Substitutions in a minibinder against elongation factor 1-beta

The target was elongation factor 1-beta from Thermoproteaceae.

Target sequence: MSAEVALVYRVLPDSAEVNIEKLKNDVINKLAPKYKVDKVEVEEIGFGIKALRLYIRMPESDEYSSDEIEELLRSVEGVGGYELEYFSRLSF

Starting binder sequence: SPAEEAAQALFRLNPRLFVRYRRRARRRLRAGDRARGLRELVRELRRDFGDENAPRIEEFAAAVFAQQ

Here is the predicted structure of the unmutated complex.
Amino acid sequence: MSAEVALVYRVLPDSAEVNIEKLKNDVINKLAPKYKVDKVEVEEIGFGIKALRLYIRMPESDEYSSDEIEELLRSVEGVGGYELEYFSRLSF
Amino acid sequence: SPAEEAAQALFRLNPRLFVRYRRRARRRLRAGDRARGLRELVRELRRDFGDENAPRIEEFAAAVFAQQ
């Protein structure tokens, strides 16, 4: 088994009016060529505000980084913020 | 609702800061002193979001403390 890294990102829309399902699809499409998104959860923050929780895995190598993931997230229209909530090495 | 409109307006100004304060408000509710928790939350929100947002801040904060 090759070493992998699991990351969990919280992604915030830039307003409550952002269509969260469209944002989910746009984020997945932006990441998917290089970064596999295993799961996306829609989180209720309250007051009609929703966010995304992204479960990403990638090889533990110089070709893959959280910095690049964050650059990709910033490029998606409607993203108002992001935070790395969890990072773990997956080993044998 | 007026509370939802207030919260959403604050969120638009700074989504990350809003979520930080939403989390902080929950902690203050668990501490049990609701009047003190409300005053402290409003003071901090006014400091960070600006006094021009005071009506929205008060509406949001009161709603958070009323829900629990």

Nothing here was measured; every structure and outcome was a computed prediction.

With R12Y and Q67F, the binder was predicted to bind far less avidly than the starting design, which remained the current lead. Binder R12, on helix 1, had formed a salt bridge with target E17, while loop residue Q67 had only grazed target F47. Tyrosine could not keep that charge pair, but the variant yielded no reliable pose, so the cause stayed uncertain.

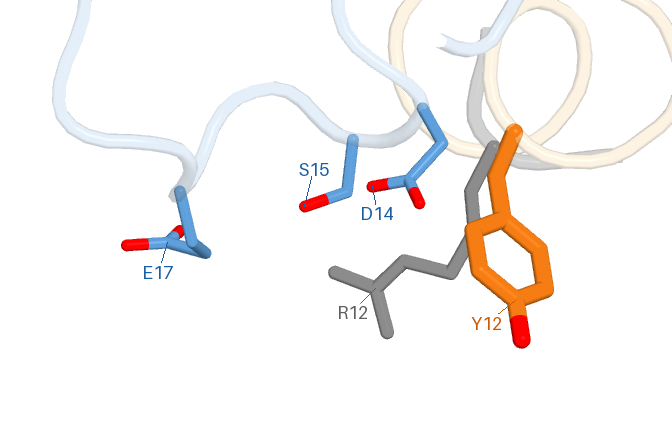
Binder R12Y near target D14, S15 and E17, with the old side chain gray, the new one orange and target residues blue. In every panel, a dashed line is a polar contact in that particular model; the text counts only contacts that most of the models share.

Variant F11Y/R22K was annotated as preserving predicted affinity. On helix 1, Y11 kept the packing against target P13, S15 and I49 and added a hydrogen bond to the P13 backbone. On helix 2, K22 still lay against target F47 and gained packing and a backbone hydrogen bond with target I45. The added bonds brought no net benefit, and neither substitution was kept.

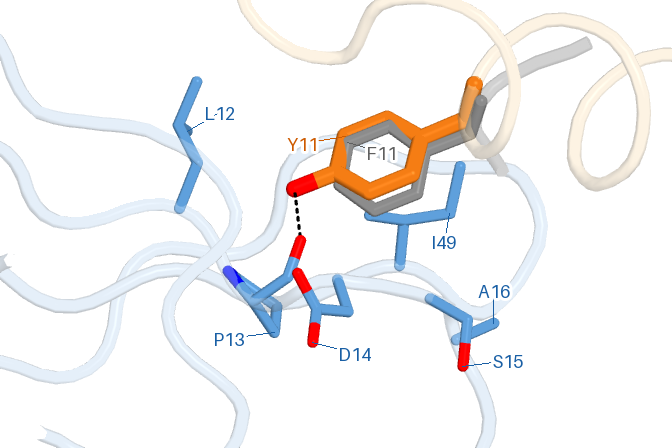
Binder F11Y beside target P13, S15 and I49.

The E4Q/F60P variant's modelled grip was looser than the current lead's. Binder Q4 met target F47 as the glutamate had, but on helix 4 both position 60 and A63 lost contact with that ring. Proline removed an aromatic partner and probably distorted the helix.

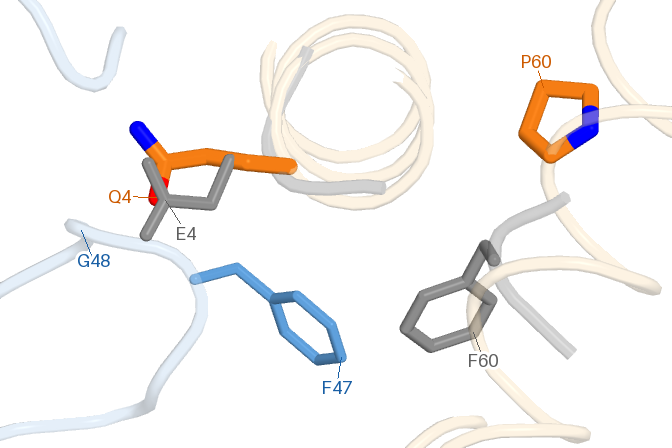
Binder E4Q and F60P near target F47 and G48.

R22Q with A63L, placed in the current lead, seemed unfavorable to predicted binding. Binder position 22 traded packing on target F47 for a hydrogen bond to the target I45 backbone. Binder L63 still touched F47, while binder F18 gained that contact and V64 lost it, suggesting a less suitable fit around the ring.

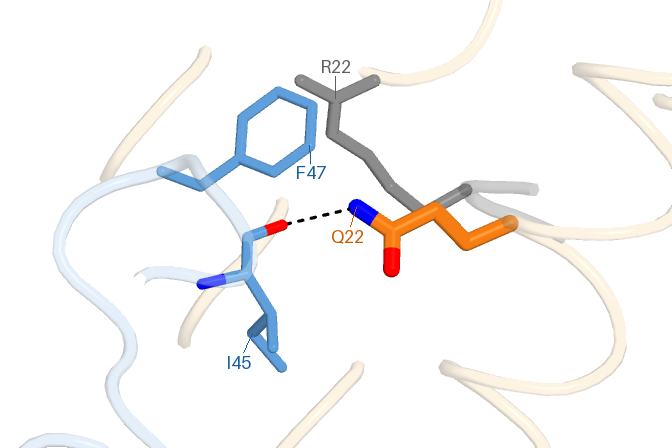
Binder R22Q beside target I45 and F47.

The takeaway for F11Y with A63V was that predicted binding deteriorated. Binder Y11 again bonded to the target P13 backbone, but V63 lost alanine's contact with target F47. Since F11Y had been tolerated alongside R22K, suspicion fell on valine, whose branched side chain suits helices less well.

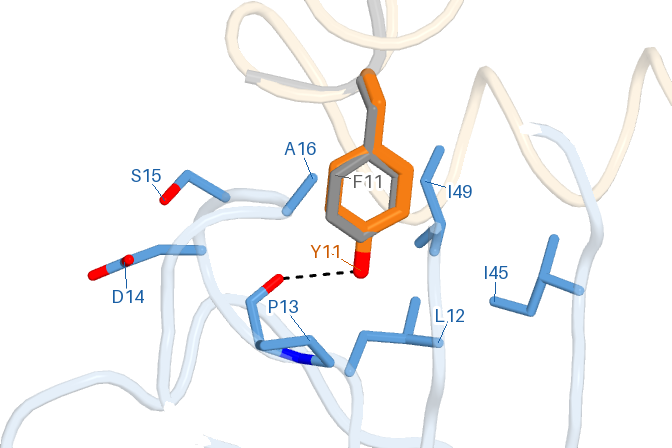
Binder F11Y with target P13, S15, I45 and I49.

With A3I and A63L, the binder was expected to bind less avidly. Binder I3, on helix 1, still met target F47, but L63 made no lasting contact. New packing of binder R16 on target L12 and binder F18 on target F47 did not compensate. The larger side chains may have crowded the space around F47.

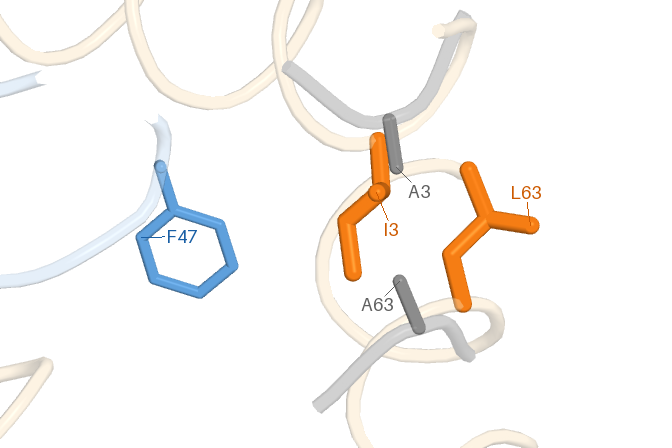
Binder A3I and A63L around target F47.

Variant F11Y/F18A was annotated as sharply lowering predicted affinity. Both binder phenylalanines had rested against target I49, and the variant could not be placed with confidence. Cutting F18 on helix 2 down to a methyl group plausibly left a hydrophobic gap, though this was not tested alone.

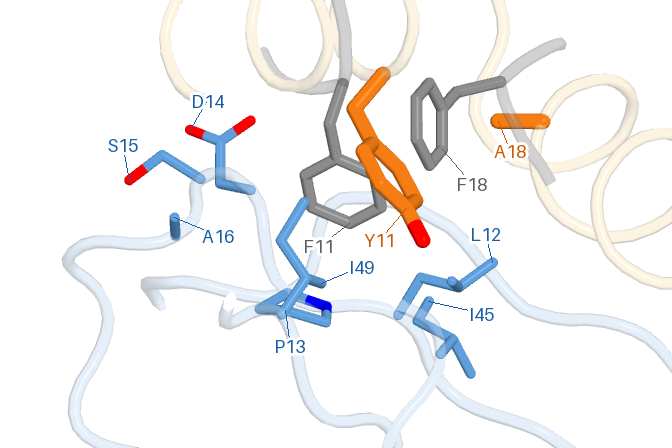
Binder F11Y and F18A near target P13, S15 and I49.

The V19E/R22F variant's computed grip was tighter than before, and it became the current lead. Binder E19, on helix 2, stayed against target L12 and formed a salt bridge with target R10, while binder R23 paired with target E83. Binder F22 covered target I45 as well as F47, an exposed hydrophobic patch that probably suited an aromatic ring better than arginine.

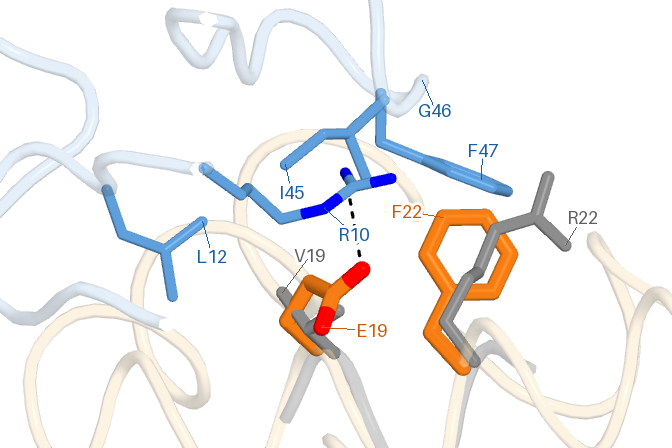
Binder V19E and R22F with target R10, L12, I45 and F47.

E19V with E59R appeared favorable to predicted binding, so the current lead now carried R22F and E59R. The restored binder V19 kept the contact with target L12 but gave up the bridge to target R10, which was apparently dispensable. Binder R23 left target E83, instead lying against target R10 despite their like charges and pairing with target E85. Position 59, on helix 4, had no stable target contact before or after, so the contacts did not readily explain the gain.

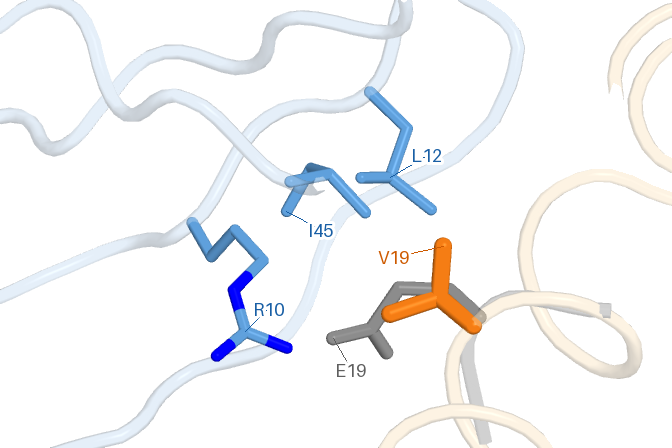
Binder E19V near target R10, L12 and I45.

For R12Y with R23S, the takeaway was a steep decline in predicted binding. Binder Y12 spread along target P13 through A16 but lost the salt bridge to target E17, and S23 no longer reached target R10 or E85. Binder Q8, F11 and P15 also shed contacts with the target loop. The new packing seemed a poor exchange for the charge pairs.

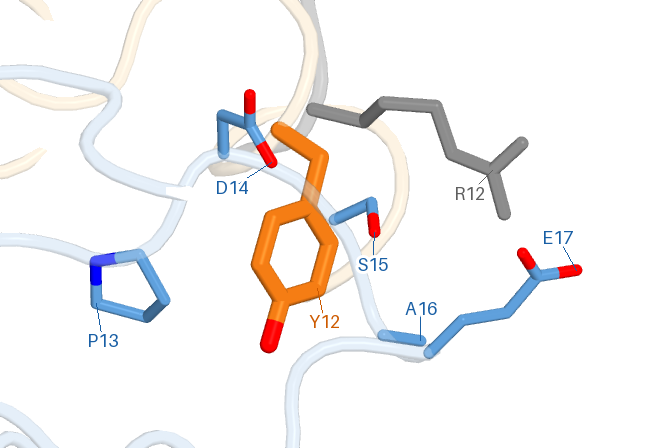
Binder R12Y beside target P13 through E17.

With A7I and R23E, the binder was predicted to bind much less avidly. Binder E23 bridged to target R10 in place of E85. Binder I7 still touched target F47, as Q67 now did, but binder A3 came away from it. Binder P15 lost target D14, and binder R26 lost its hydrogen bond to the target I45 backbone. Extra bulk on helix 1 may have unsettled the fit.

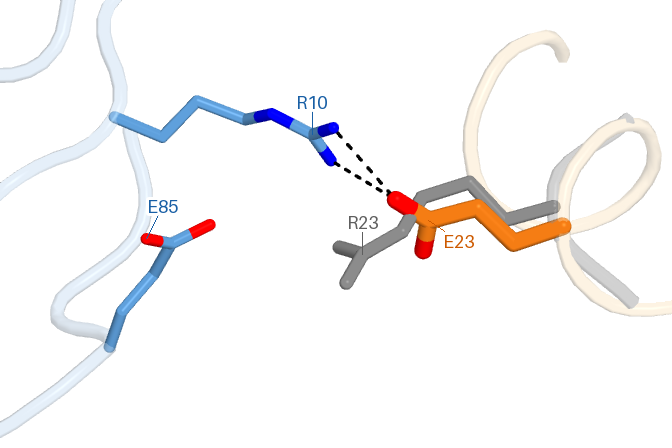
Binder R23E near target R10 and E85.

Variant R23E/R28W was classed as affinity-preserving in the prediction and was not kept. Binder E23 again paired with target R10 but sat near the like-charged target E43, perhaps swapping one mixed electrostatic setting for another. Binder position 28 stayed off the interface. This pointed to A7I as the likelier liability in the previous variant.

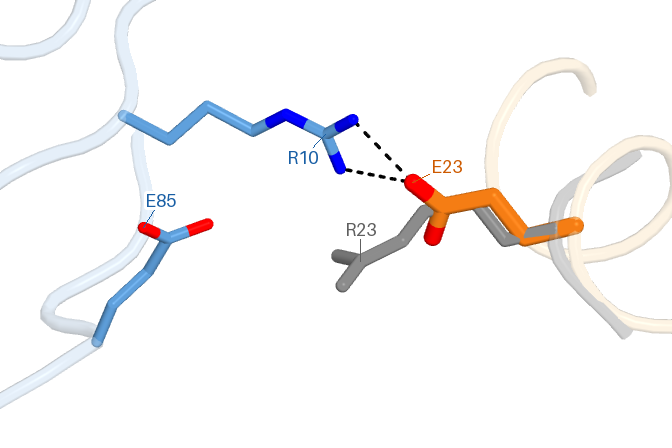
Binder R23E with target R10 and E85.

The R23M/R26M variant's modelled hold was looser, and its pose shifted. Binder M23 lay across target R10, L12 and G81 through E83, while M26 touched target I45. These helix 2 contacts replaced a salt bridge and a backbone hydrogen bond, and binder Q8 and F11 lost some of their original packing. The added nonpolar surface apparently did not offset those losses.

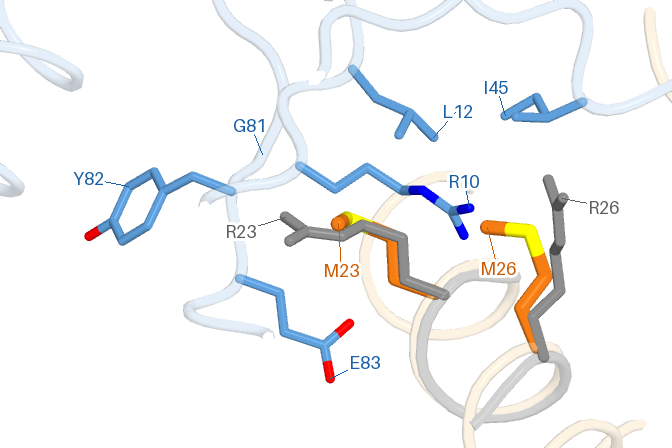
Binder R23M and R26M near target R10, L12, I45 and Y82, with the old binder laid onto the new pose.

Q8W with P15K, placed in the current lead, looked strongly unfavorable to predicted binding. Binder W8 kept packing on target A16 and I49 and reached S15, but lacked glutamine's hydrogen bond to the target F47 backbone. Binder K15, at the start of helix 2, kept proline's contacts and bonded to the target D14 backbone, while binder R16 lost target G81. Either the missing bond or the loss of proline's rigidity could have been responsible.

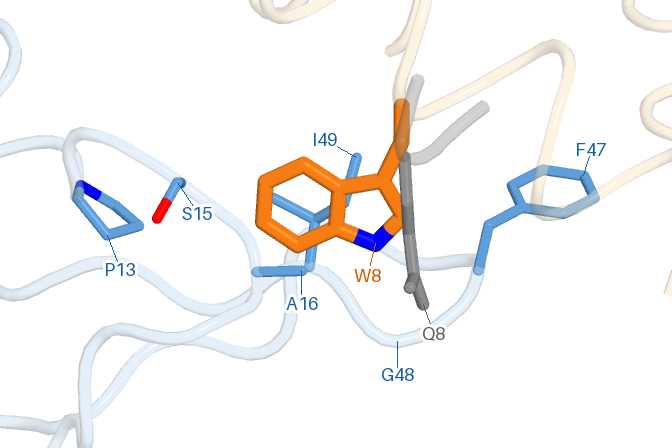
Binder Q8W among target S15, A16, F47 and I49.

The takeaway for R23L with R26K was that predicted binding held steady, leaving the current lead unchanged. Binder L23 merely brushed target R10, while K26 preserved the hydrogen bond to the target I45 backbone. Binder F11, V19 and F22 picked up packing on target L12, I45 and G46, respectively. The bridge to target E85 therefore seemed replaceable.

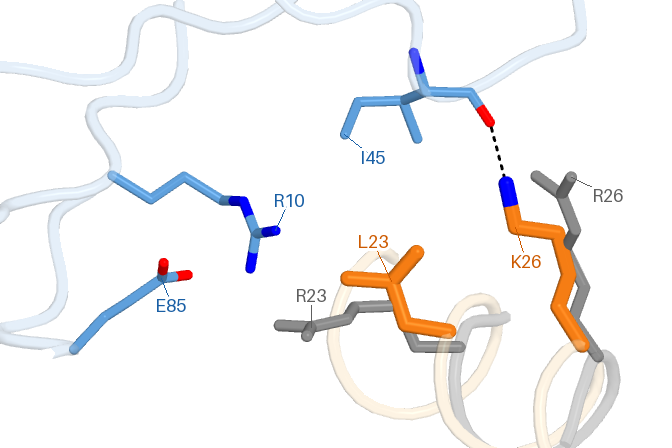
Binder R23L and R26K near target R10, I45 and E85.

With F11Y and A63I, the binder was expected to bind far less avidly. Binder Y11 made its usual bond to target P13, but I63 scarcely reached target F47. Binder A3, P15 and F18 lost target F47, D14 and I49, respectively. Once more, enlarging position 63 coincided with a poorer fit.

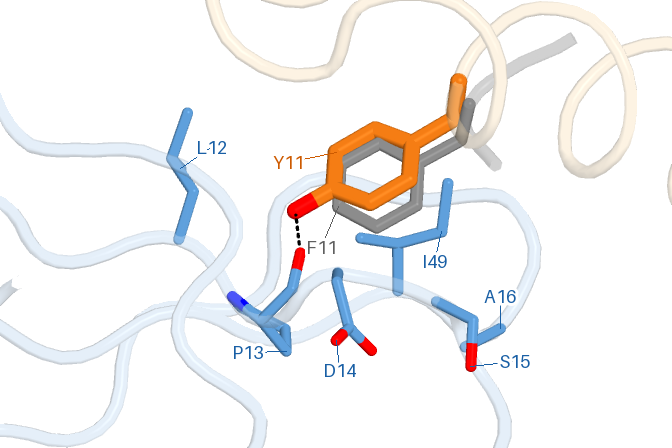
Binder F11Y near target P13, D14, S15 and I49.

Variant A3I/E4A was annotated as lowering predicted affinity. Binder I3 stayed on target F47, but A4 hardly reached the ring that glutamate had leaned on, and binder R26 lost its bond to target I45. Added bulk at position 3 and lost reach at position 4 could not be separated.

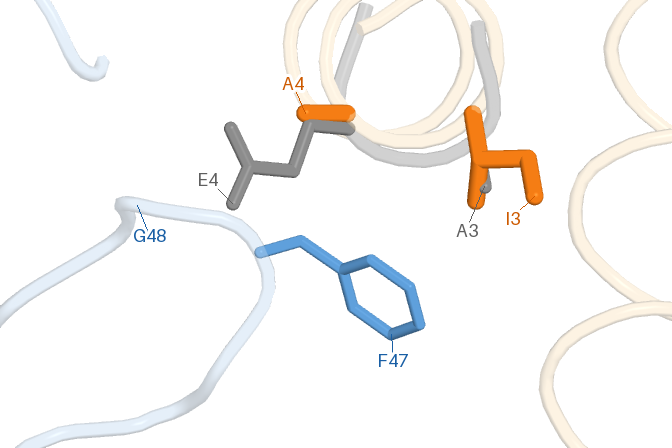
Binder A3I and E4A beside target F47 and G48.

The best design overall carried R22F and E59R. It was predicted to bind far better than the starting design, with a confidently modelled interface.

Final binder sequence: SPAEEAAQALFRLNPRLFVRYFRRARRRLRAGDRARGLRELVRELRRDFGDENAPRIERFAAAVFAQQ

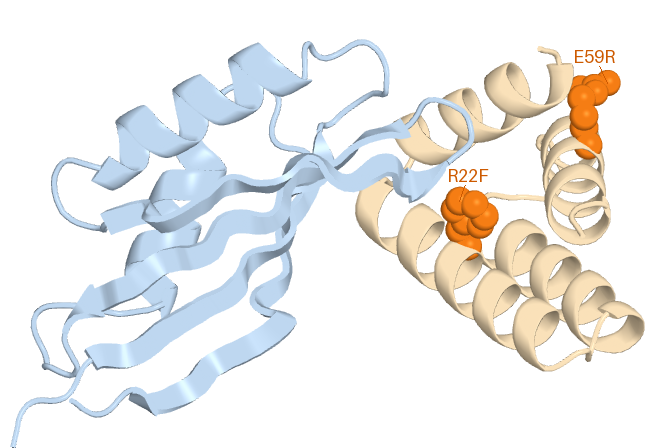
The final complex, with the target pale blue, the binder pale orange and side chains that differ from the start as orange spheres.

The predictions favored a binder that enclosed target F47 with A3, E4, A7, F22, F60, A63 and V64: small side chains at 3, 7 and 63, a longer one at 4, and aromatic rings at 22 and 60. Nonpolar binder F11, P15, F18 and V19 covered the neighboring patch of target L12, P13 and I49. The favored polar links were binder R12 to target E17, binder Q8 to the target F47 backbone, and arginine or lysine at binder 26 to the target I45 backbone. Binder position 23 tolerated varied chemistry.

The predictions argued against enlarging those alanines, placing proline in helix 4, trimming binder F18, or trading the polar links for hydrophobic bulk. Because substitutions came in pairs, each preference remained an inference.